Reading the interface of a minibinder, one mutant at a time

The target is a putative pterin-4-alpha-carbinolamine dehydratase from Micrococcaceae: MSPDEVLNTEELERNLQRLPGWSYEAGTLRTRVACASAQQAIDLFAEIAELAQQAEHHPDVDWRFDKLLIALTSHDVGGKITARDVALAQQISHAVLAAQADLG

The starting binder has 75 residues: DEEDFIVNHKGNYFVVRMKLYYDDEGYYEAKTFIYDEDDKFLYVFKAYVDEPGRKPTEEDLKLFKEAAEKVAEKL

The site combines a helical stretch of the target, from Q39 to Q53, with a strand from V61 to R64 and the loops on either side. Target residues I42, F45 and W63 form a hydrophobic patch, with the acidic D43 and E50 nearby. The binder pairs its fourth strand with the target's strand, backbone to backbone, and lays its helix across the patch. Both chains happen to have an F45, and the two touch.

All structures and outcomes here are computer predictions, with no binding measured. Each mutant is built on, and compared with, the best sequence so far, which we call the working design.

The A67N form of the binder is predicted to grip the target far less tightly. A67 sits on the binder's helix against target I42 and W63, and with asparagine there, no reliable complex emerges. The likely problem is a polar amide pressed against a greasy surface, where it gives up water and gets few hydrogen bonds in return.

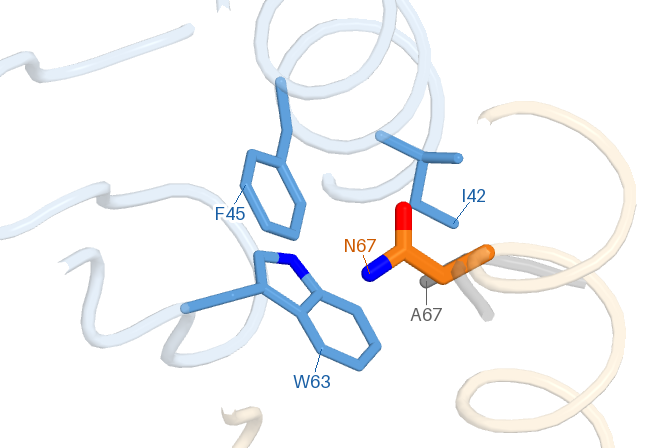
A67N beside target I42, F45 and W63, with the old side chain in gray, the new one in orange and target residues in blue. Throughout, dashed lines are the polar contacts of just the one model drawn; the text follows the consensus of the predictions, so the two can differ.

The bottom line on D4E/E66Y is much poorer predicted binding. D4, on the binder's first strand, has no lasting contact with the target, while E66 on the helix hydrogen-bonds to target Q39. The mutant cannot be placed with confidence, and this pair alone cannot tell us which substitution is responsible. The starting sequence remains the working design.

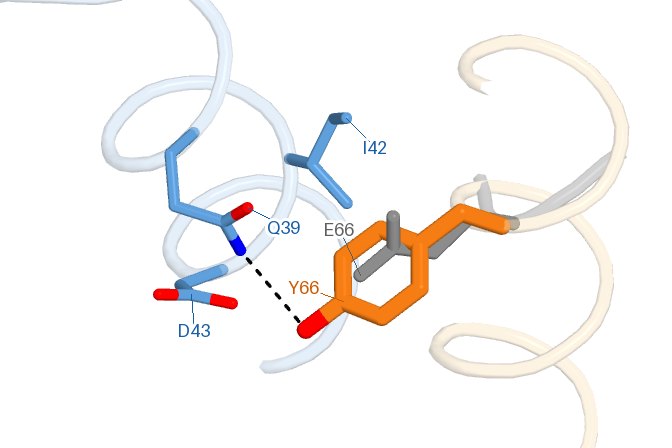
E66Y with target Q39, I42 and D43.

The modelled interaction between the target and the D4E/E29V variant benefits. These positions lie on the binder's first and third strands, and neither holds a steady contact with the target before or after. Elsewhere, binder Y48 gains a hydrogen bond to target D62. Valine suits β-strands and may steady the binder's sheet, but the contacts do not establish that, and the credit belongs to the pair. Both substitutions enter the working design.

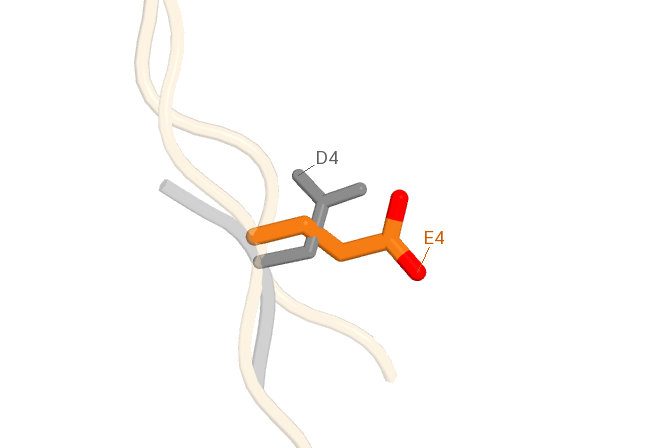
D4E, with no target residue near enough to show.

The likely effect of E66Y on this new background is that binding gets neither stronger nor weaker. Tyrosine keeps the glutamate's hydrogen bond to target Q39 and its contact with I42, and adds packing against Q39, while binder K70 loses its salt bridge to target D43. Gain and loss may cancel, and E66 stays. This mutant differs from the much poorer D4E/E66Y only by E29V, which suggests that the valine helps the binder tolerate the tyrosine.

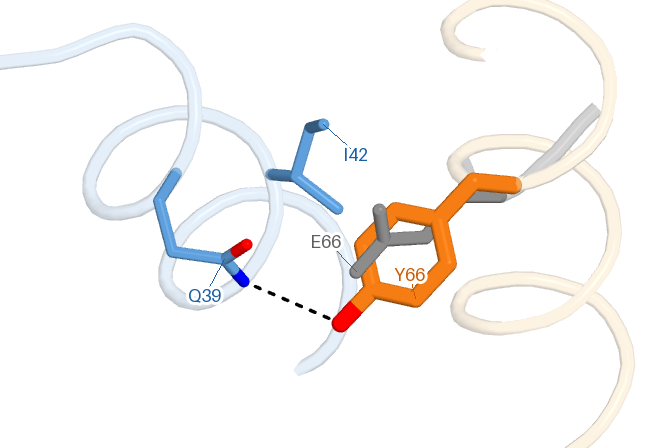
E66Y with target Q39 and I42.

The A72V form is expected to hold the target much more loosely. A72 is on the binder's helix but makes no consistent target contact, so the contacts do not explain why the mutant lacks a dependable binding position. Perhaps valine, which is bulkier than alanine and less comfortable in a helix, disturbs the binder's own fold.

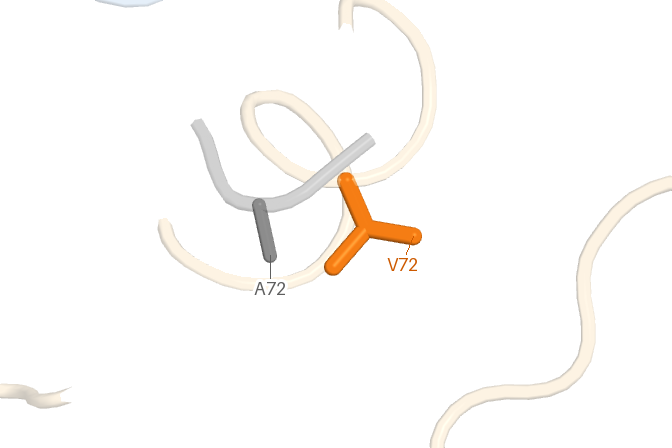
A72V, with no target residue close enough to draw.

For F45R/K46R, the computed verdict is far poorer binding. Both positions are on the binder's fourth strand, where F45 rests against target F45 and the backbone of K46 hydrogen-bonds to target V61 and W63. The double mutant has no convincing docked arrangement. Putting a charge into an aromatic contact is the more obvious suspect, since arginine could make the same backbone bonds as lysine, but the two effects are not separated here.

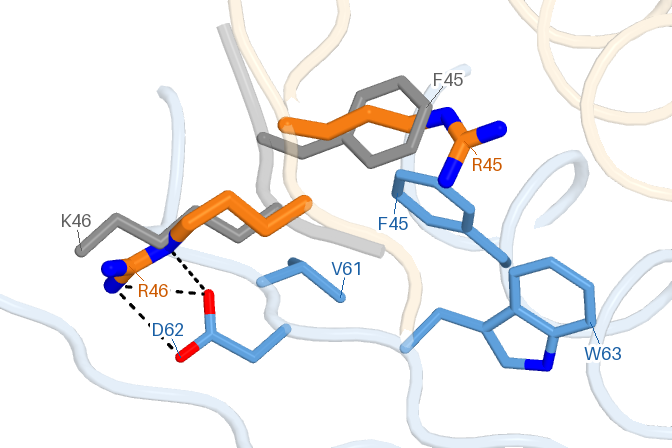
F45R/K46R with target F45, V61, D62 and W63.

The predicted interaction with the target improves in the A67L variant. Where alanine touches target I42 and W63, leucine also reaches target F45, spanning the hydrophobic patch. Binder D50 picks up a contact with target F65, and binder L63 loses one with target I42. Leucine is close to asparagine in size but is nonpolar, so it plausibly fills spare room without the cost of burying an amide. A67L joins D4E/E29V in the working design.

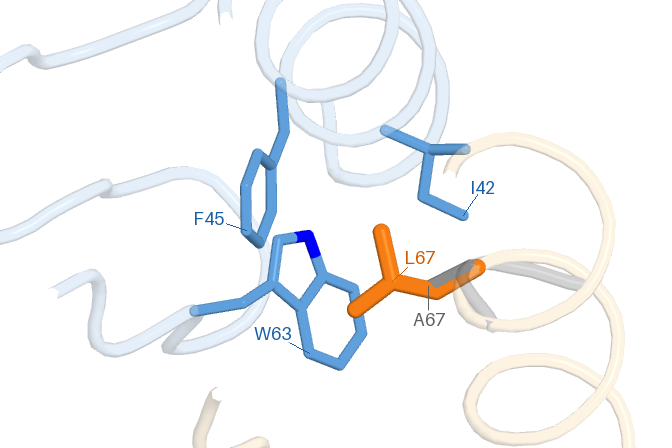
A67L with target I42, F45 and W63.

K74R is expected to leave binding about where it is. Near the end of the binder's helix, lysine lies along target A46, A49 and E50 and forms a salt bridge with E50. Arginine does all of this and also touches target E47. Either long, positively charged side chain seems to serve, and the working design keeps lysine.

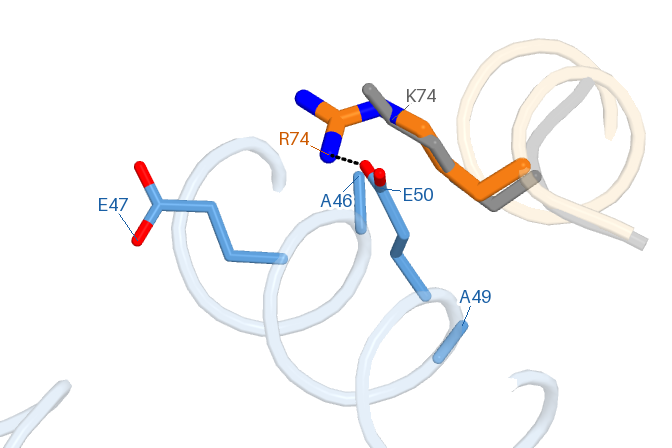
K74R with target A46, E47, A49 and E50.

The D50Y form is predicted to grip about as tightly as the working design. This binder loop residue leans on target F65 as either aspartate or tyrosine. An aromatic ring might look the better partner for phenylalanine, but it reaches no additional target residue, and the substitution is not kept.

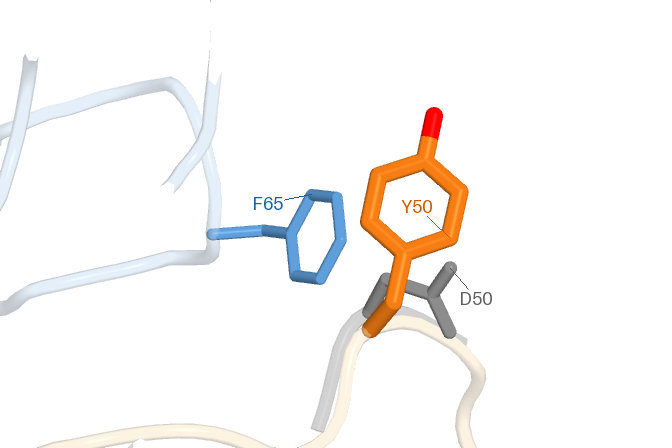
D50Y with target F65.

The bottom line on A47K is a large drop in predicted binding. A47 sits within the binder's paired strand, its methyl group against target W63, and the lysine mutant yields no trustworthy complex. A long, charged side chain probably finds neither room nor a compensating charge beside that tryptophan.

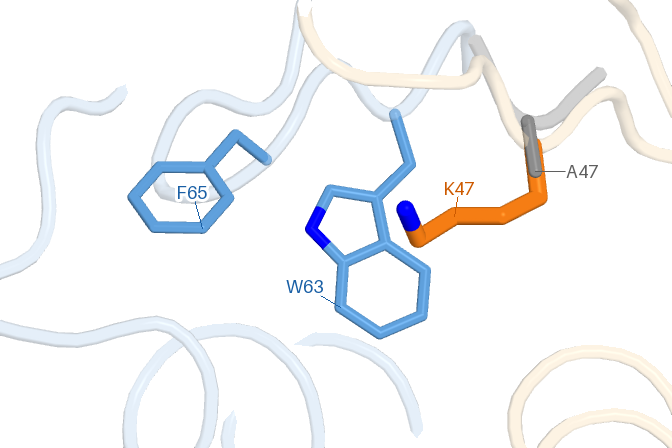
A47K with target W63 and F65.

The modelled interaction between the target and the Y43L/A47P variant suffers badly. Binder Y43 normally touches target F45 and H58 and hydrogen-bonds to the backbone of P59, while A47 meets target W63. No binding position can be confidently assigned to the mutant. Either substitution could be harmful: leucine lacks tyrosine's ring and hydroxyl, and proline tends to distort a β-strand.

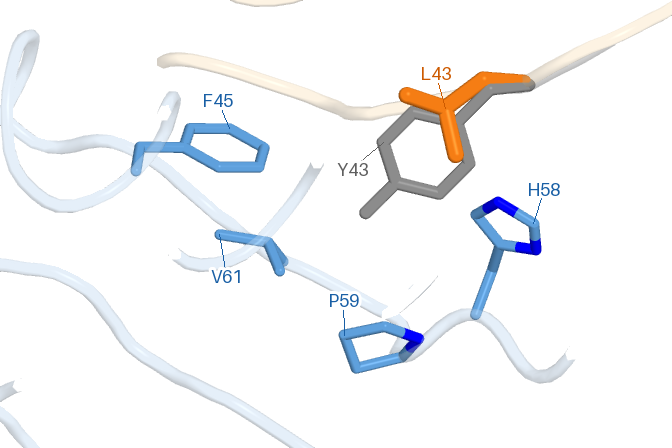
Y43L, laid onto the working design's pose, with target F45, H58, P59 and V61.

The likely effect of F45T is that binding gets much weaker. Threonine still touches target F45, but the strand around it loses hydrogen bonds: binder Y43 to target P59, binder K46 to target V61, and binder Y48 to target D62. New salt bridges from K46 to target D60 and D62, and a contact between Y43 and target A49, do not compensate. Together with the earlier arginine mutant, this suggests that the phenyl ring helps seat the whole strand.

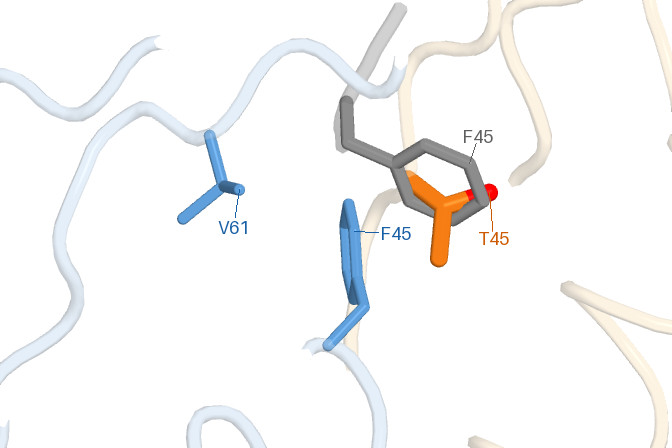
F45T with target F45 and V61.

The Y27F form holds the target about as tightly in the prediction. On the binder's third strand, either ring only grazes target R64, so the hydroxyl appears to contribute little. Y27 stays.

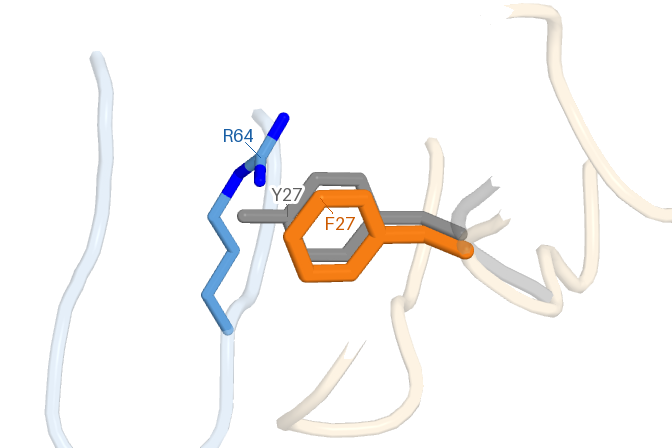
Y27F with target R64.

For Y48V, the computed verdict is that binding is essentially unaffected. Valine gives up tyrosine's hydrogen bond and packing with target D62, but keeps the contact with R64 and the backbone hydrogen bond to W63. Binder K46 now touches target D62, and binder D60 and F64 meet target F65. The backbone may matter more than the side chain here, or the new contacts may offset the loss. The working design retains Y48.

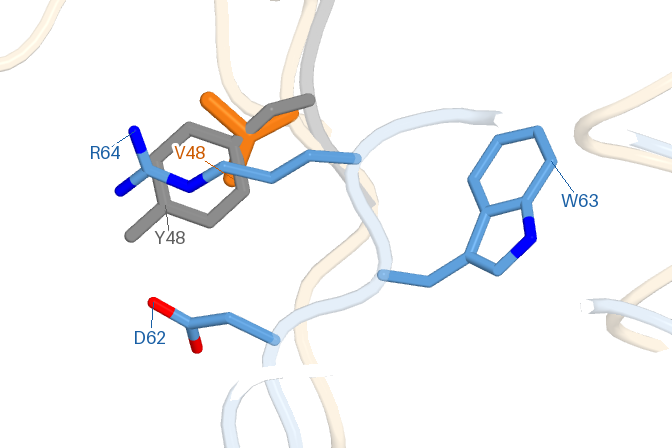
Y48V with target D62, W63 and R64.

The predicted interaction with the target suffers greatly in the K74Y variant. Tyrosine still lies against target A46 and E50, but the salt bridge to E50 and the contact with A49 are gone. Since arginine preserves both and is tolerated, the position seems to need a positive charge on a long, flexible stem.

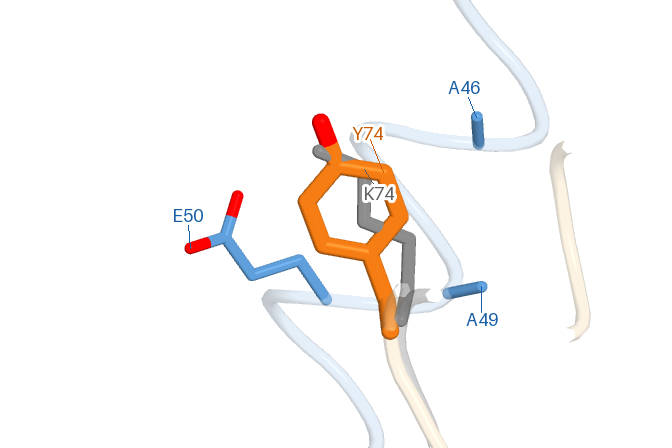
K74Y with target A46, A49 and E50.

I6V is expected to make binding neither stronger nor weaker. It trims one carbon from a residue on the binder's first strand, and neither side chain engages the target steadily. Both are hydrophobic and well suited to strands, and I6 remains.

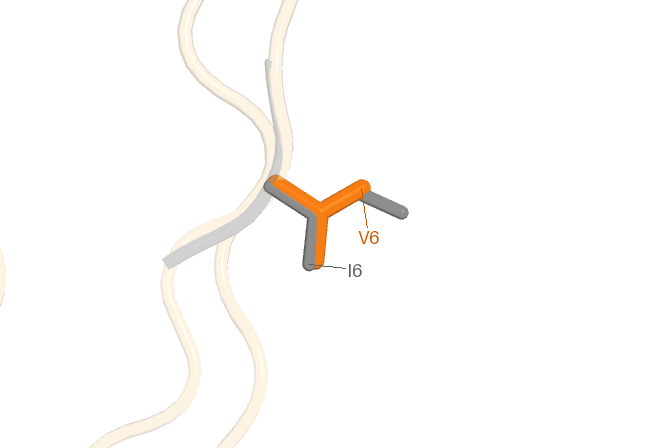
I6V, with no target residue near enough to appear.

The Y43Q form is predicted to grip far less tightly. Glutamine only brushes target F45 and H58, where tyrosine sits firmly against them, and the hydrogen bond to the backbone of target P59 disappears. Glutamine can form hydrogen bonds too, so the loss suggests that this spot needs a broad ring with a polar group held at its tip.

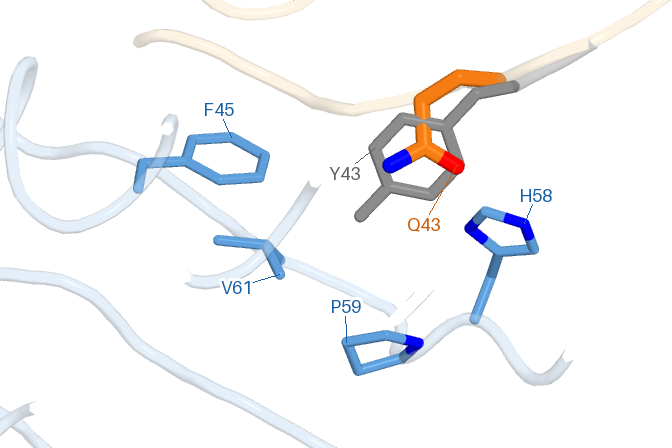
Y43Q with target F45, H58, P59 and V61.

The bottom line on L67F is much poorer predicted binding. Leucine fits against target I42, F45 and W63, whereas phenylalanine leaves the binder without a credible placement. Both are hydrophobic, so size and shape are the likely cause: alanine seems to underfill this space, and a rigid ring to crowd it. L67 stays.

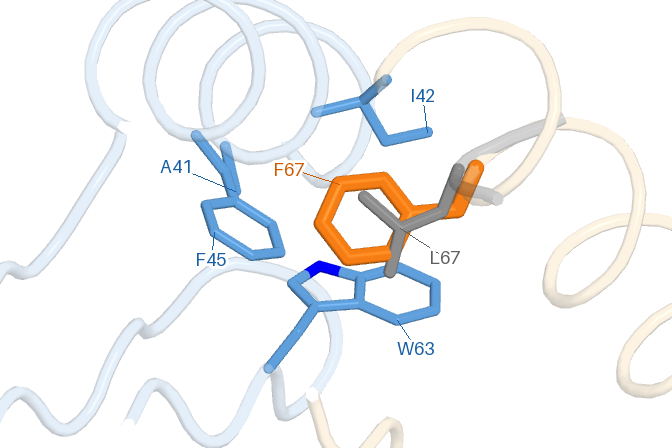
L67F with target A41, I42, F45 and W63.

The best design of the series is D4E/E29V/A67L, which has a confidently modelled interface and is predicted to bind far better than the start: DEEEFIVNHKGNYFVVRMKLYYDDEGYYVAKTFIYDEDDKFLYVFKAYVDEPGRKPTEEDLKLFKELAEKVAEKL

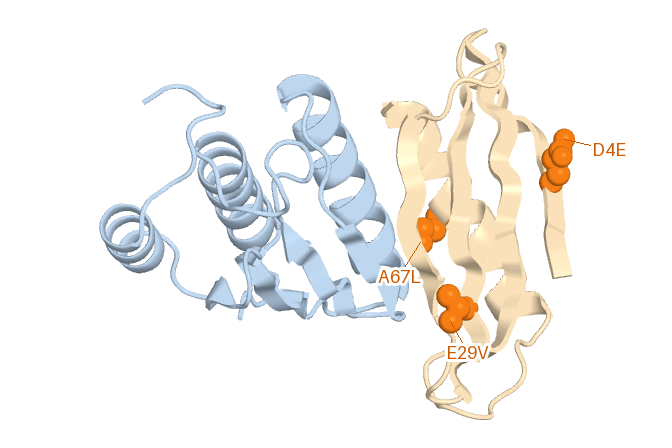
The final complex, with the target in pale blue, the binder in pale orange and the side chains changed by D4E/E29V/A67L as orange spheres.

Against this target, the predictions favor a binder strand that pairs with target V61 and W63 through the backbone of positions 46 and 48. Along that strand, they prefer tyrosine at 43 to reach target H58 and P59, phenylalanine at 45 against target F45, and a small alanine at 47 against target W63. On the binder's helix, they favor a medium-sized aliphatic residue, leucine, at 67 to cover the hydrophobic patch, and lysine or arginine at 74 to pair with target E50. Away from the interface, they favor E4 and V29 together, and alanine over valine at 72.

Binder positions 6, 27, 48 and 50 tolerate the substitutions tried, as does 66 when V29 is present. The changes to avoid, by these predictions, are polar or charged side chains on the hydrophobic patch, a bulky ring at 67, loss of the aromatic rings at 43 and 45, loss of the positive charge at 74, and probably proline in the paired strand.